A nanobody against ribosomal protein L21e

The starting design is a nanobody that sits against the strands of 50S ribosomal protein L21e from Microvirga flocculans, touching it with all three CDR loops. Structures and outcomes here are all computed, and no binding has been measured.

Target sequence: MTIKIEKGIPIPNAHRERRYPWGDMEVGDSIFIPNTTSERIAPTAHDYGRRHKRKFSVRKVEGGVRVWRVE

Starting nanobody: EVQLVESGGGLVQAGGSLRLSCAASGSNLGILLMGWYRQAPGKQRVVVASIFDDGIAFYSNSVKGRFTISRDNAKNTVYLQMNSLKPEDTAVYYCWLYLFGSGSYWGQGTQVTVSS

Co-folded model of the target and the binder:
Amino acid sequence: MTIKIEKGIPIPNAHRERRYPWGDMEVGDSIFIPNTTSERIAPTAHDYGRRHKRKFSVRKVEGGVRVWRVE
Amino acid sequence: EVQLVESGGGLVQAGGSLRLSCAASGSNLGILLMGWYRQAPGKQRVVVASIFDDGIAFYSNSVKGRFTISRDNAKNTVYLQMNSLKPEDTAVYYCWLYLFGSGSYWGQGTQVTVSS
Repeated sequence: MTIKIEKGIPIPNAHRERRYPWGDMEVGDSIFIPNTTSERIAPTAHDYGRRHKRKFSVRKVEGGVRVWRVE
Repeated sequence: EVQLVESGGGLVQAGGSLRLSCAASGSNLGILLMGWYRQAPGKQRVVVASIFDDGIAFYSNSVKGRFTISRDNAKNTVYLQMNSLKPEDTAVYYCWLYLFGSGSYWGQGTQVTVSS
């Protein structure tokens, strides 16, 4: 089986399709992400925070995860 | 349903201190986050400080080093110690909480006025 990568056909930001609006959040802002786990979300939020000198807190809540910007 | 009772507001001279308290009433509350927002006349309500159930707190830049938030989980009560008050801190301060069950609640607000 050979899967070909065709150049010129944009995957709709496949490497960005799970980007969350970390950069648009101010301290105290939060977003809710349904049907996921802290283990899946925390690495992406914390990695962004390290690269952009921000801090986020990822918390399990009913129905999914809520992420606060805390710094 | 959850009710919030703020206390501790008032009039104080610049450089002075006030301590705000807010107690949440209700049984078996799962309160993830508690804190305060404030609203000056003609401005948007903005975060002042908040504290999670595990004690991790965060502050707006305008109050860091002057305000300290703390929480008593057994009493469902949050406290804000406000030191070195400035006229710019004049606002209605709203107690706020967020439940694990994905709900938030606001207090009625308490006026803090800092005179020069």

Numbering runs sequentially along each chain rather than by an antibody scheme. From CDR1, Leu32 lies against the target's Arg59 and Trp68, and Leu33 also meets Trp68. From CDR2, Phe52 rests on the target's Ser57, Arg59 and Trp68, Asp53 and Asp54 form salt bridges with that arginine, and Phe58 covers the target's Val27, Gly28 and Val70. From CDR3, Tyr98 leans on the target's Arg66 and Trp68 and hydrogen-bonds to Arg66, while the backbone of Phe100 bonds to that of the target's Glu62.

Each trial makes replacements in the incumbent, the best design so far, and is judged against it.

Following Phe58Tyr/Ser102Gln, how does the binder compare with the incumbent? It is predicted to bind far worse, and no reliable pose emerges. Tyrosine adds a hydroxyl to the CDR2 ring that covered the target's Val27, Gly28 and Val70, while glutamine lengthens a CDR3 residue that only grazed the target's Val61 and Glu62. A polar group may be unwelcome among the valines, but this trial cannot separate the two replacements.

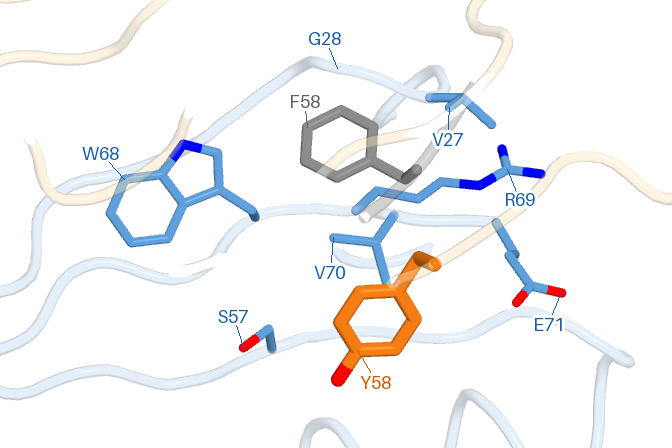
Phe58Tyr near the target's Val27, Gly28, Trp68 and Val70, with the old side chain gray, the new one orange and target residues blue. Here and below, any dashes link polar atoms that lie close in one sampled model; the text counts only contacts that most of the models share.

What does Ile56Glu/Ser102Gln do to affinity? It reduces predicted affinity. In CDR2, Ile56 hardly reached the target's Arg59, whereas Glu56 forms a salt bridge with it and a hydrogen bond to the target's Ser57. The binder's Val47 also gains contact with the target's Gly28. But Gln102 finds no steady partner, and Phe100, though now against the target's Val61, loses its backbone bond to Glu62. That loss may outweigh another acid beside an arginine already served by Asp53 and Asp54.

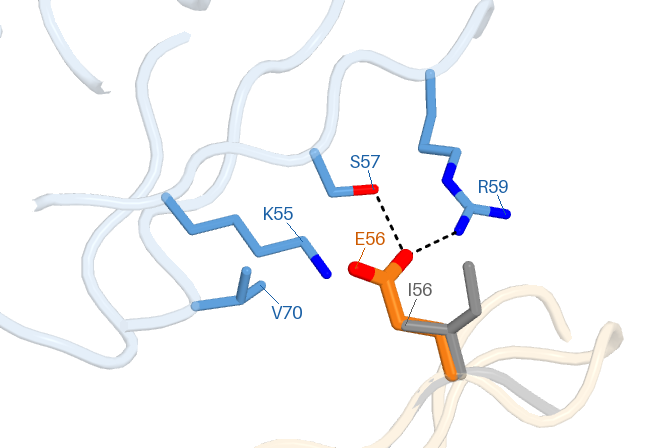
Ile56Glu with the target's Lys55, Ser57, Arg59 and Val70.

Is the Phe58Tyr/Phe100Thr variant likely to gain or lose affinity? It is likely to lose a great deal, and the model cannot place it with confidence. Besides the hydroxyl at 58, it puts a small, branched side chain on the CDR3 residue that pairs with the backbone of the target's Glu62. Threonine could make that bond in principle, and its share of the loss is unknown.

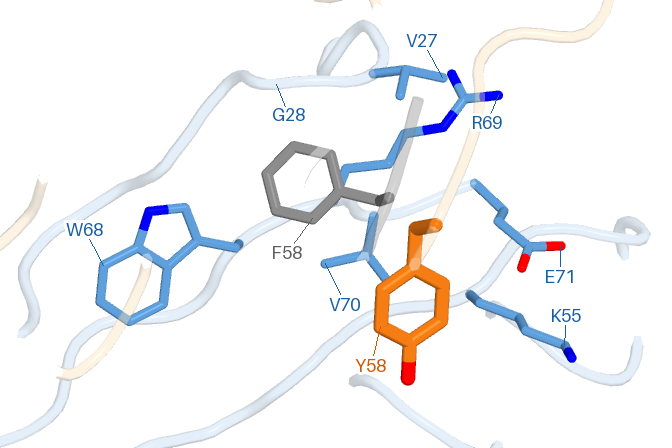
Phe58Tyr with the target's Val27, Gly28, Trp68 and Val70.

Is Phe58Tyr alone good or bad for binding? It is predicted to be very bad, leaving no dependable pose. The hydroxyl is therefore enough to account for both earlier losses that included it. Pressed toward the target's Val27, Gly28 and Val70, it probably lacks room or gives up water without finding a hydrogen-bond partner.

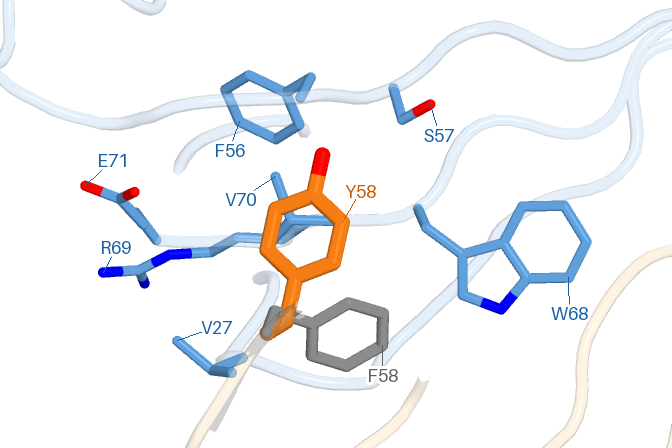
An overlay of Phe58Tyr near the target's Val27, Ser57, Trp68 and Val70.

With Tyr98Leu/Ser102Gln, does the binder become less sticky? No, it is predicted to become stickier, and this variant is the new incumbent. In CDR3, Leu98 keeps the contact with the target's Trp68 but gives up the tyrosine's packing and hydrogen bond with Arg66. Gln102, reaching further than serine, now hydrogen-bonds to the target's Arg66 and the backbone of Glu62, and lies against its Phe32 and Val61. The binder's Phe58 also comes to touch Trp68.

Gln102 made no steady contact when it accompanied Glu56 and Tyr98, so the smaller leucine may clear its way to the target's Arg66. The gain belongs to the pair, and both replacements are carried forward.

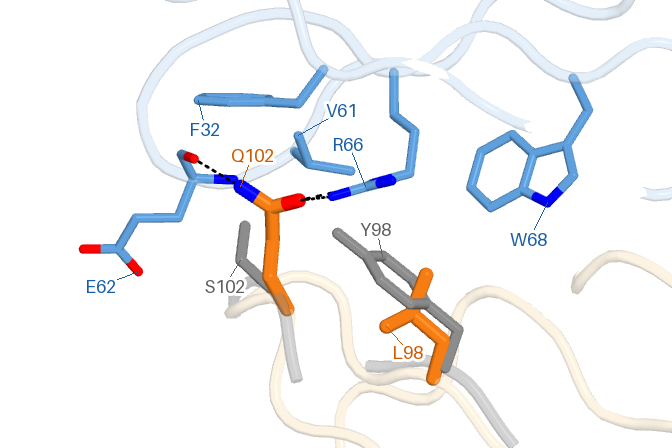
Tyr98Leu/Ser102Gln with the target's Phe32, Val61, Glu62, Arg66 and Trp68.

How does the binder compare with the incumbent after Phe52Ile/Asp54Gln? Its predicted binding is far worse, with no trustworthy pose. Isoleucine replaces the flat CDR2 ring that lay on the target's Ser57, Arg59 and Trp68, and neutral glutamine cannot keep the aspartate's salt bridge to Arg59. Either change, or both, could loosen the hold on that arginine.

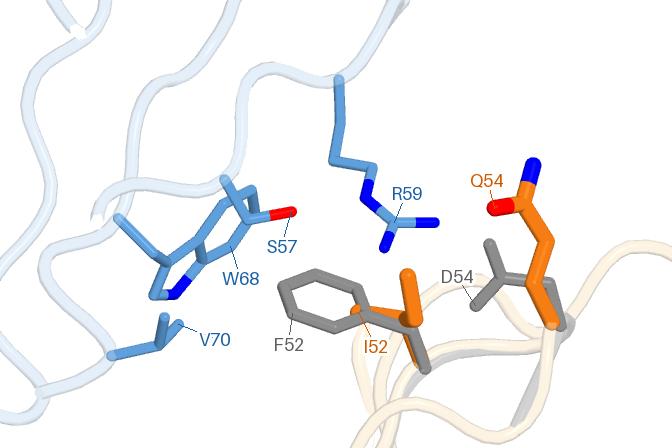
An overlay of Phe52Ile/Asp54Gln near the target's Ser57, Arg59, Trp68 and Val70.

What does Phe58Leu do to affinity? It sharply reduces predicted affinity, and the binder finds no settled position. In the incumbent, Phe58 spans the target's Gly28, Trp68 and Val70. Leucine is also hydrophobic, but shorter and not flat. Taken with the tyrosine result, this suggests a site that suits the particular shape of an unadorned phenyl ring.

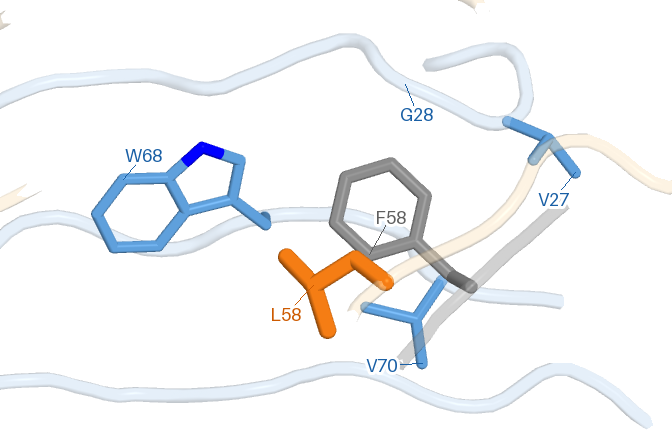
Phe58Leu with the target's Val27, Gly28, Trp68 and Val70.

Should the Asp53Tyr variant gain or lose affinity? It is expected to lose heavily, and its placement becomes uncertain. The CDR2 aspartate formed a salt bridge with the target's Arg59. An aromatic ring can stack on arginine, but here it seems a poor substitute for a compact negative charge, even with Asp54 still present.

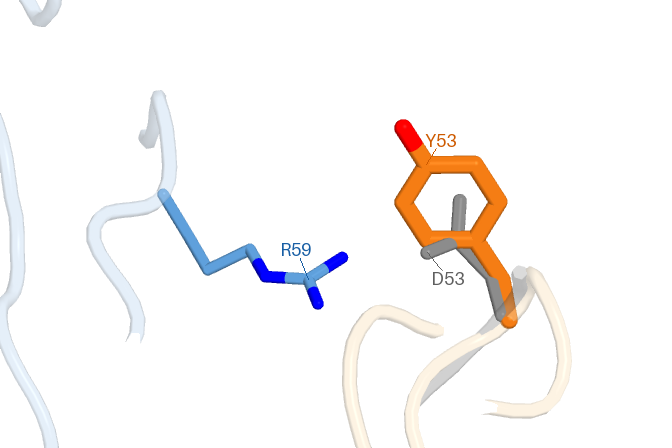
An overlay of Asp53Tyr beside the target's Arg59.

Would Leu32Phe be good or bad for binding? Very bad, by prediction, with no convincing complex. This CDR1 leucine fits against the target's Arg59 and Trp68, which the binder's Phe52 also touches. A larger, stiffer side chain probably crowds that shared space, however well aromatics suit such partners in general.

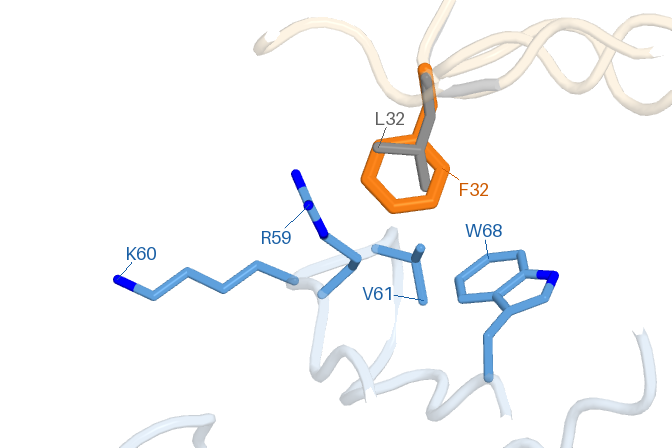
An overlay of Leu32Phe near the target's Arg59, Lys60, Val61 and Trp68.

Does Phe52Tyr/Ile56Gln make the binder less sticky? Yes, it is predicted to be much less sticky, and no pose can be trusted. Position 52 keeps its ring but brings a hydroxyl toward the target's Ser57, Arg59 and Trp68, while position 56, at the fringe of Arg59, turns polar. The closer contacts of 52 make it the likelier cause, though the two are not separated.

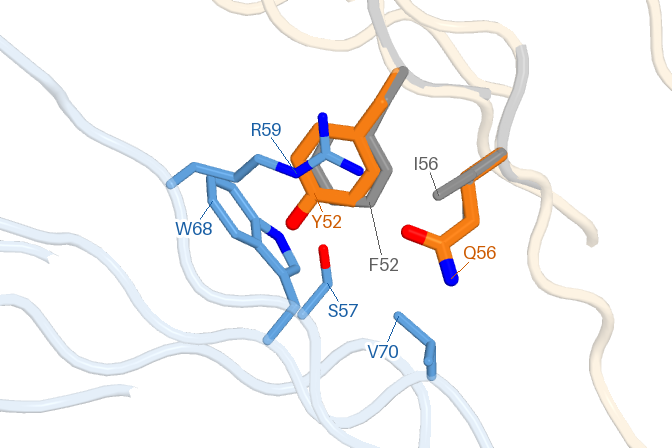
An overlay of Phe52Tyr/Ile56Gln near the target's Ser57, Arg59, Trp68 and Val70.

Following Phe52Met/Tyr59Phe, how does binding compare with the incumbent's? It is computed to be far worse, without a well-defined pose. Methionine is hydrophobic but flexible, and offers no flat face to the target's Arg59 and Trp68. The binder's Tyr59, a CDR2 residue that only brushed the target's Val27, loses its hydroxyl. The missing ring at 52 is a plausible explanation, but the second replacement may contribute.

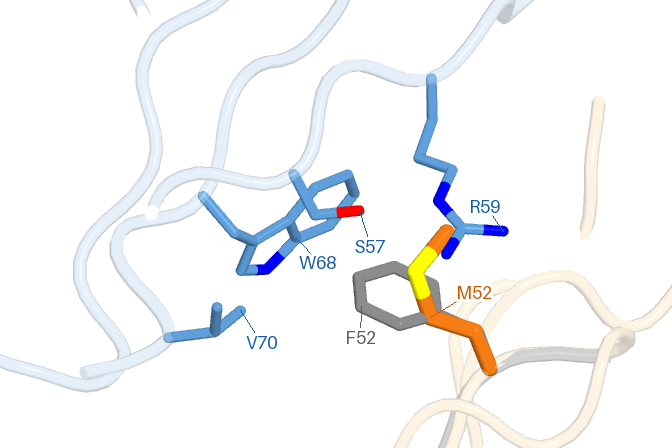
An overlay of Phe52Met near the target's Ser57, Arg59, Trp68 and Val70.

What effect does Phe52Asp/Gln102Ser have on affinity? It lowers predicted affinity greatly, and the model finds no reliable arrangement. Aspartate might attract the target's Arg59, but cannot cover Trp68 as the ring did. Returning 102 to serine removes the reach that let glutamine bond to the target's Glu62 and Arg66. Both ends of the site are disturbed, so neither can take sole blame.

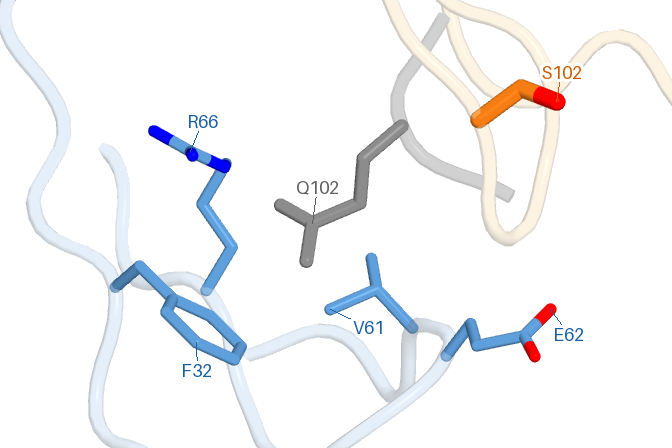
An overlay of Gln102Ser near the target's Phe32, Val61, Glu62 and Arg66.

Is Phe58Leu/Tyr59Gly likely to gain or lose affinity? It is likely to lose a lot, with no credible pose. Leucine again replaces the ring over the target's Gly28, Trp68 and Val70, and glycine removes the neighboring side chain that skimmed the target's Val27. Leu58 alone already causes a large predicted loss, so we learn only that the added flexibility does not rescue it.

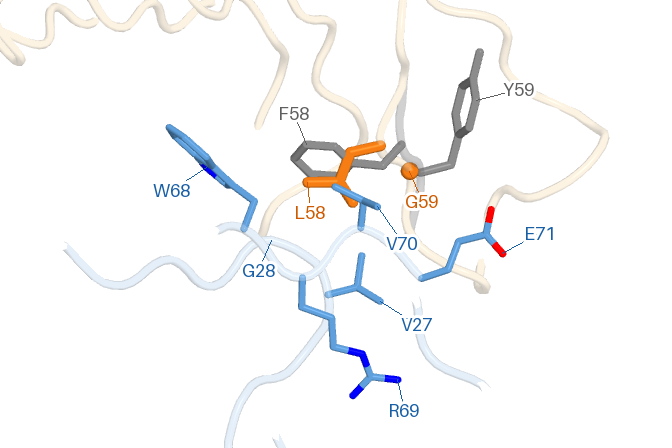
An overlay of Phe58Leu/Tyr59Gly near the target's Val27, Gly28, Trp68 and Val70.

Is Phe100Leu good or bad for binding? It is predicted to be very bad, and the binder's position is left unresolved. Phe100 holds the target's Glu62 through a backbone hydrogen bond that leucine could also make, so the contacts do not explain this result. The ring may help keep CDR3 in shape, which would also fit the loss in the variant carrying Thr100.

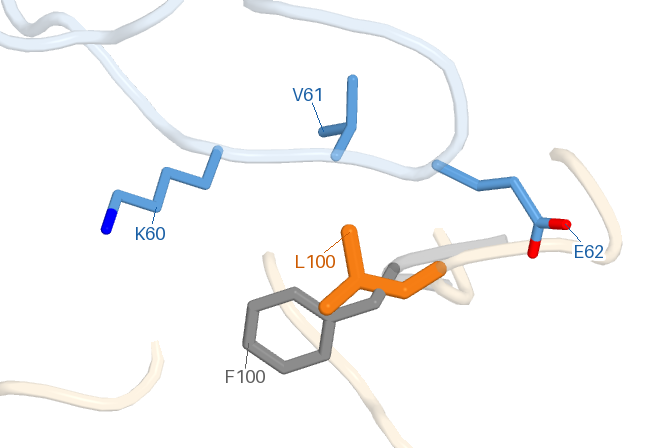
An overlay of Phe100Leu near the target's Lys60, Val61 and Glu62.

With Gly101Ser, does the binder become less sticky? No, it is expected to become stickier, and the variant takes over as the incumbent, carrying Ser101 forward. Glycine and serine alike only graze the target's Glu62, so no new contact accounts for the gain. Serine allows fewer backbone conformations and may steady CDR3 between Phe100 and Gln102, which both bond to that target residue.

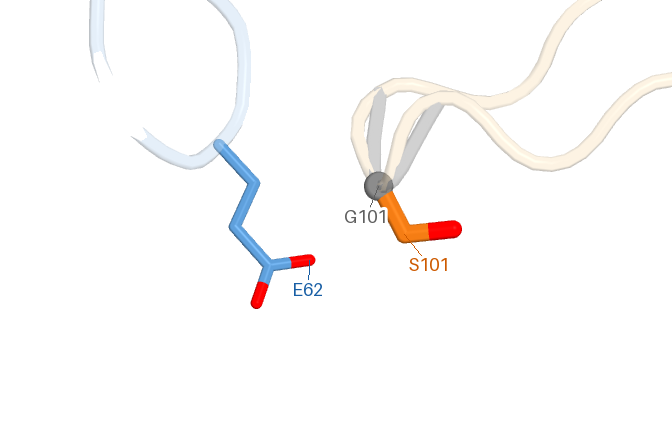
An overlay of Gly101Ser beside the target's Glu62.

How does the binder compare with the incumbent following Phe52Gly? It is predicted to bind far worse, with no secure pose. Glycine removes the whole side chain that rested on the target's Ser57, Arg59 and Trp68, and may loosen CDR2 too. Made alone, this replacement shows that position 52 matters to the prediction. The losses in variants carrying isoleucine, tyrosine, methionine or aspartate agree, though each had a second change.

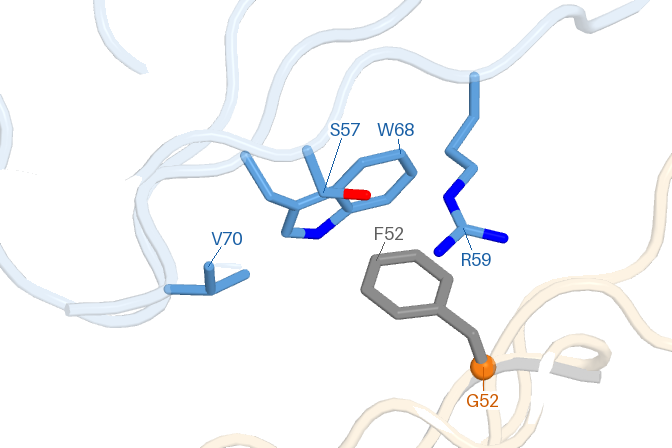
An overlay of Phe52Gly near the target's Ser57, Arg59, Trp68 and Val70.

The best design overall is Tyr98Leu/Gly101Ser/Ser102Gln, with all its replacements in CDR3. It is predicted to bind far better than the starting design, and its interface is modelled with confidence.

Final nanobody: EVQLVESGGGLVQAGGSLRLSCAASGSNLGILLMGWYRQAPGKQRVVVASIFDDGIAFYSNSVKGRFTISRDNAKNTVYLQMNSLKPEDTAVYYCWLLLFSQGSYWGQGTQVTVSS

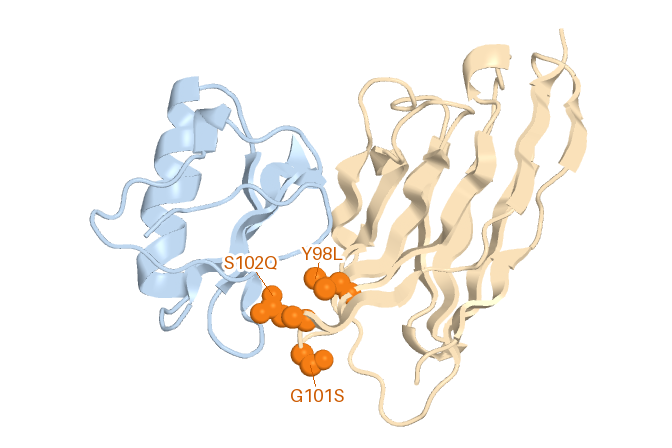
The whole final complex, with the target pale blue, the binder pale orange and the side chains that differ from the start as orange spheres.

For this target, the predictions favor a close-fitting hydrophobic cover for Trp68, supplied by the binder's Leu32, Leu33, Phe52, Phe58 and Leu98. They favor phenylalanine at 52 and at 58, where it also covers the target's Gly28 and Val70, and acids at 53 and 54 facing the target's Arg59, with firmer evidence for 53. In CDR3 they favor Phe100 with its backbone bond to the target's Glu62, serine at 101, and Leu98 paired with a glutamine at 102 that reaches the target's Arg66 and Glu62 backbone.

They weigh against more bulk at the binder's position 32, trading away the charge at 53, adding a hydroxyl at 58, and giving up the ring at 52, 58 or 100. They also caution against prizing a new salt bridge, such as that of Glu56, when it arrives with the loss of CDR3's backbone bond to the target.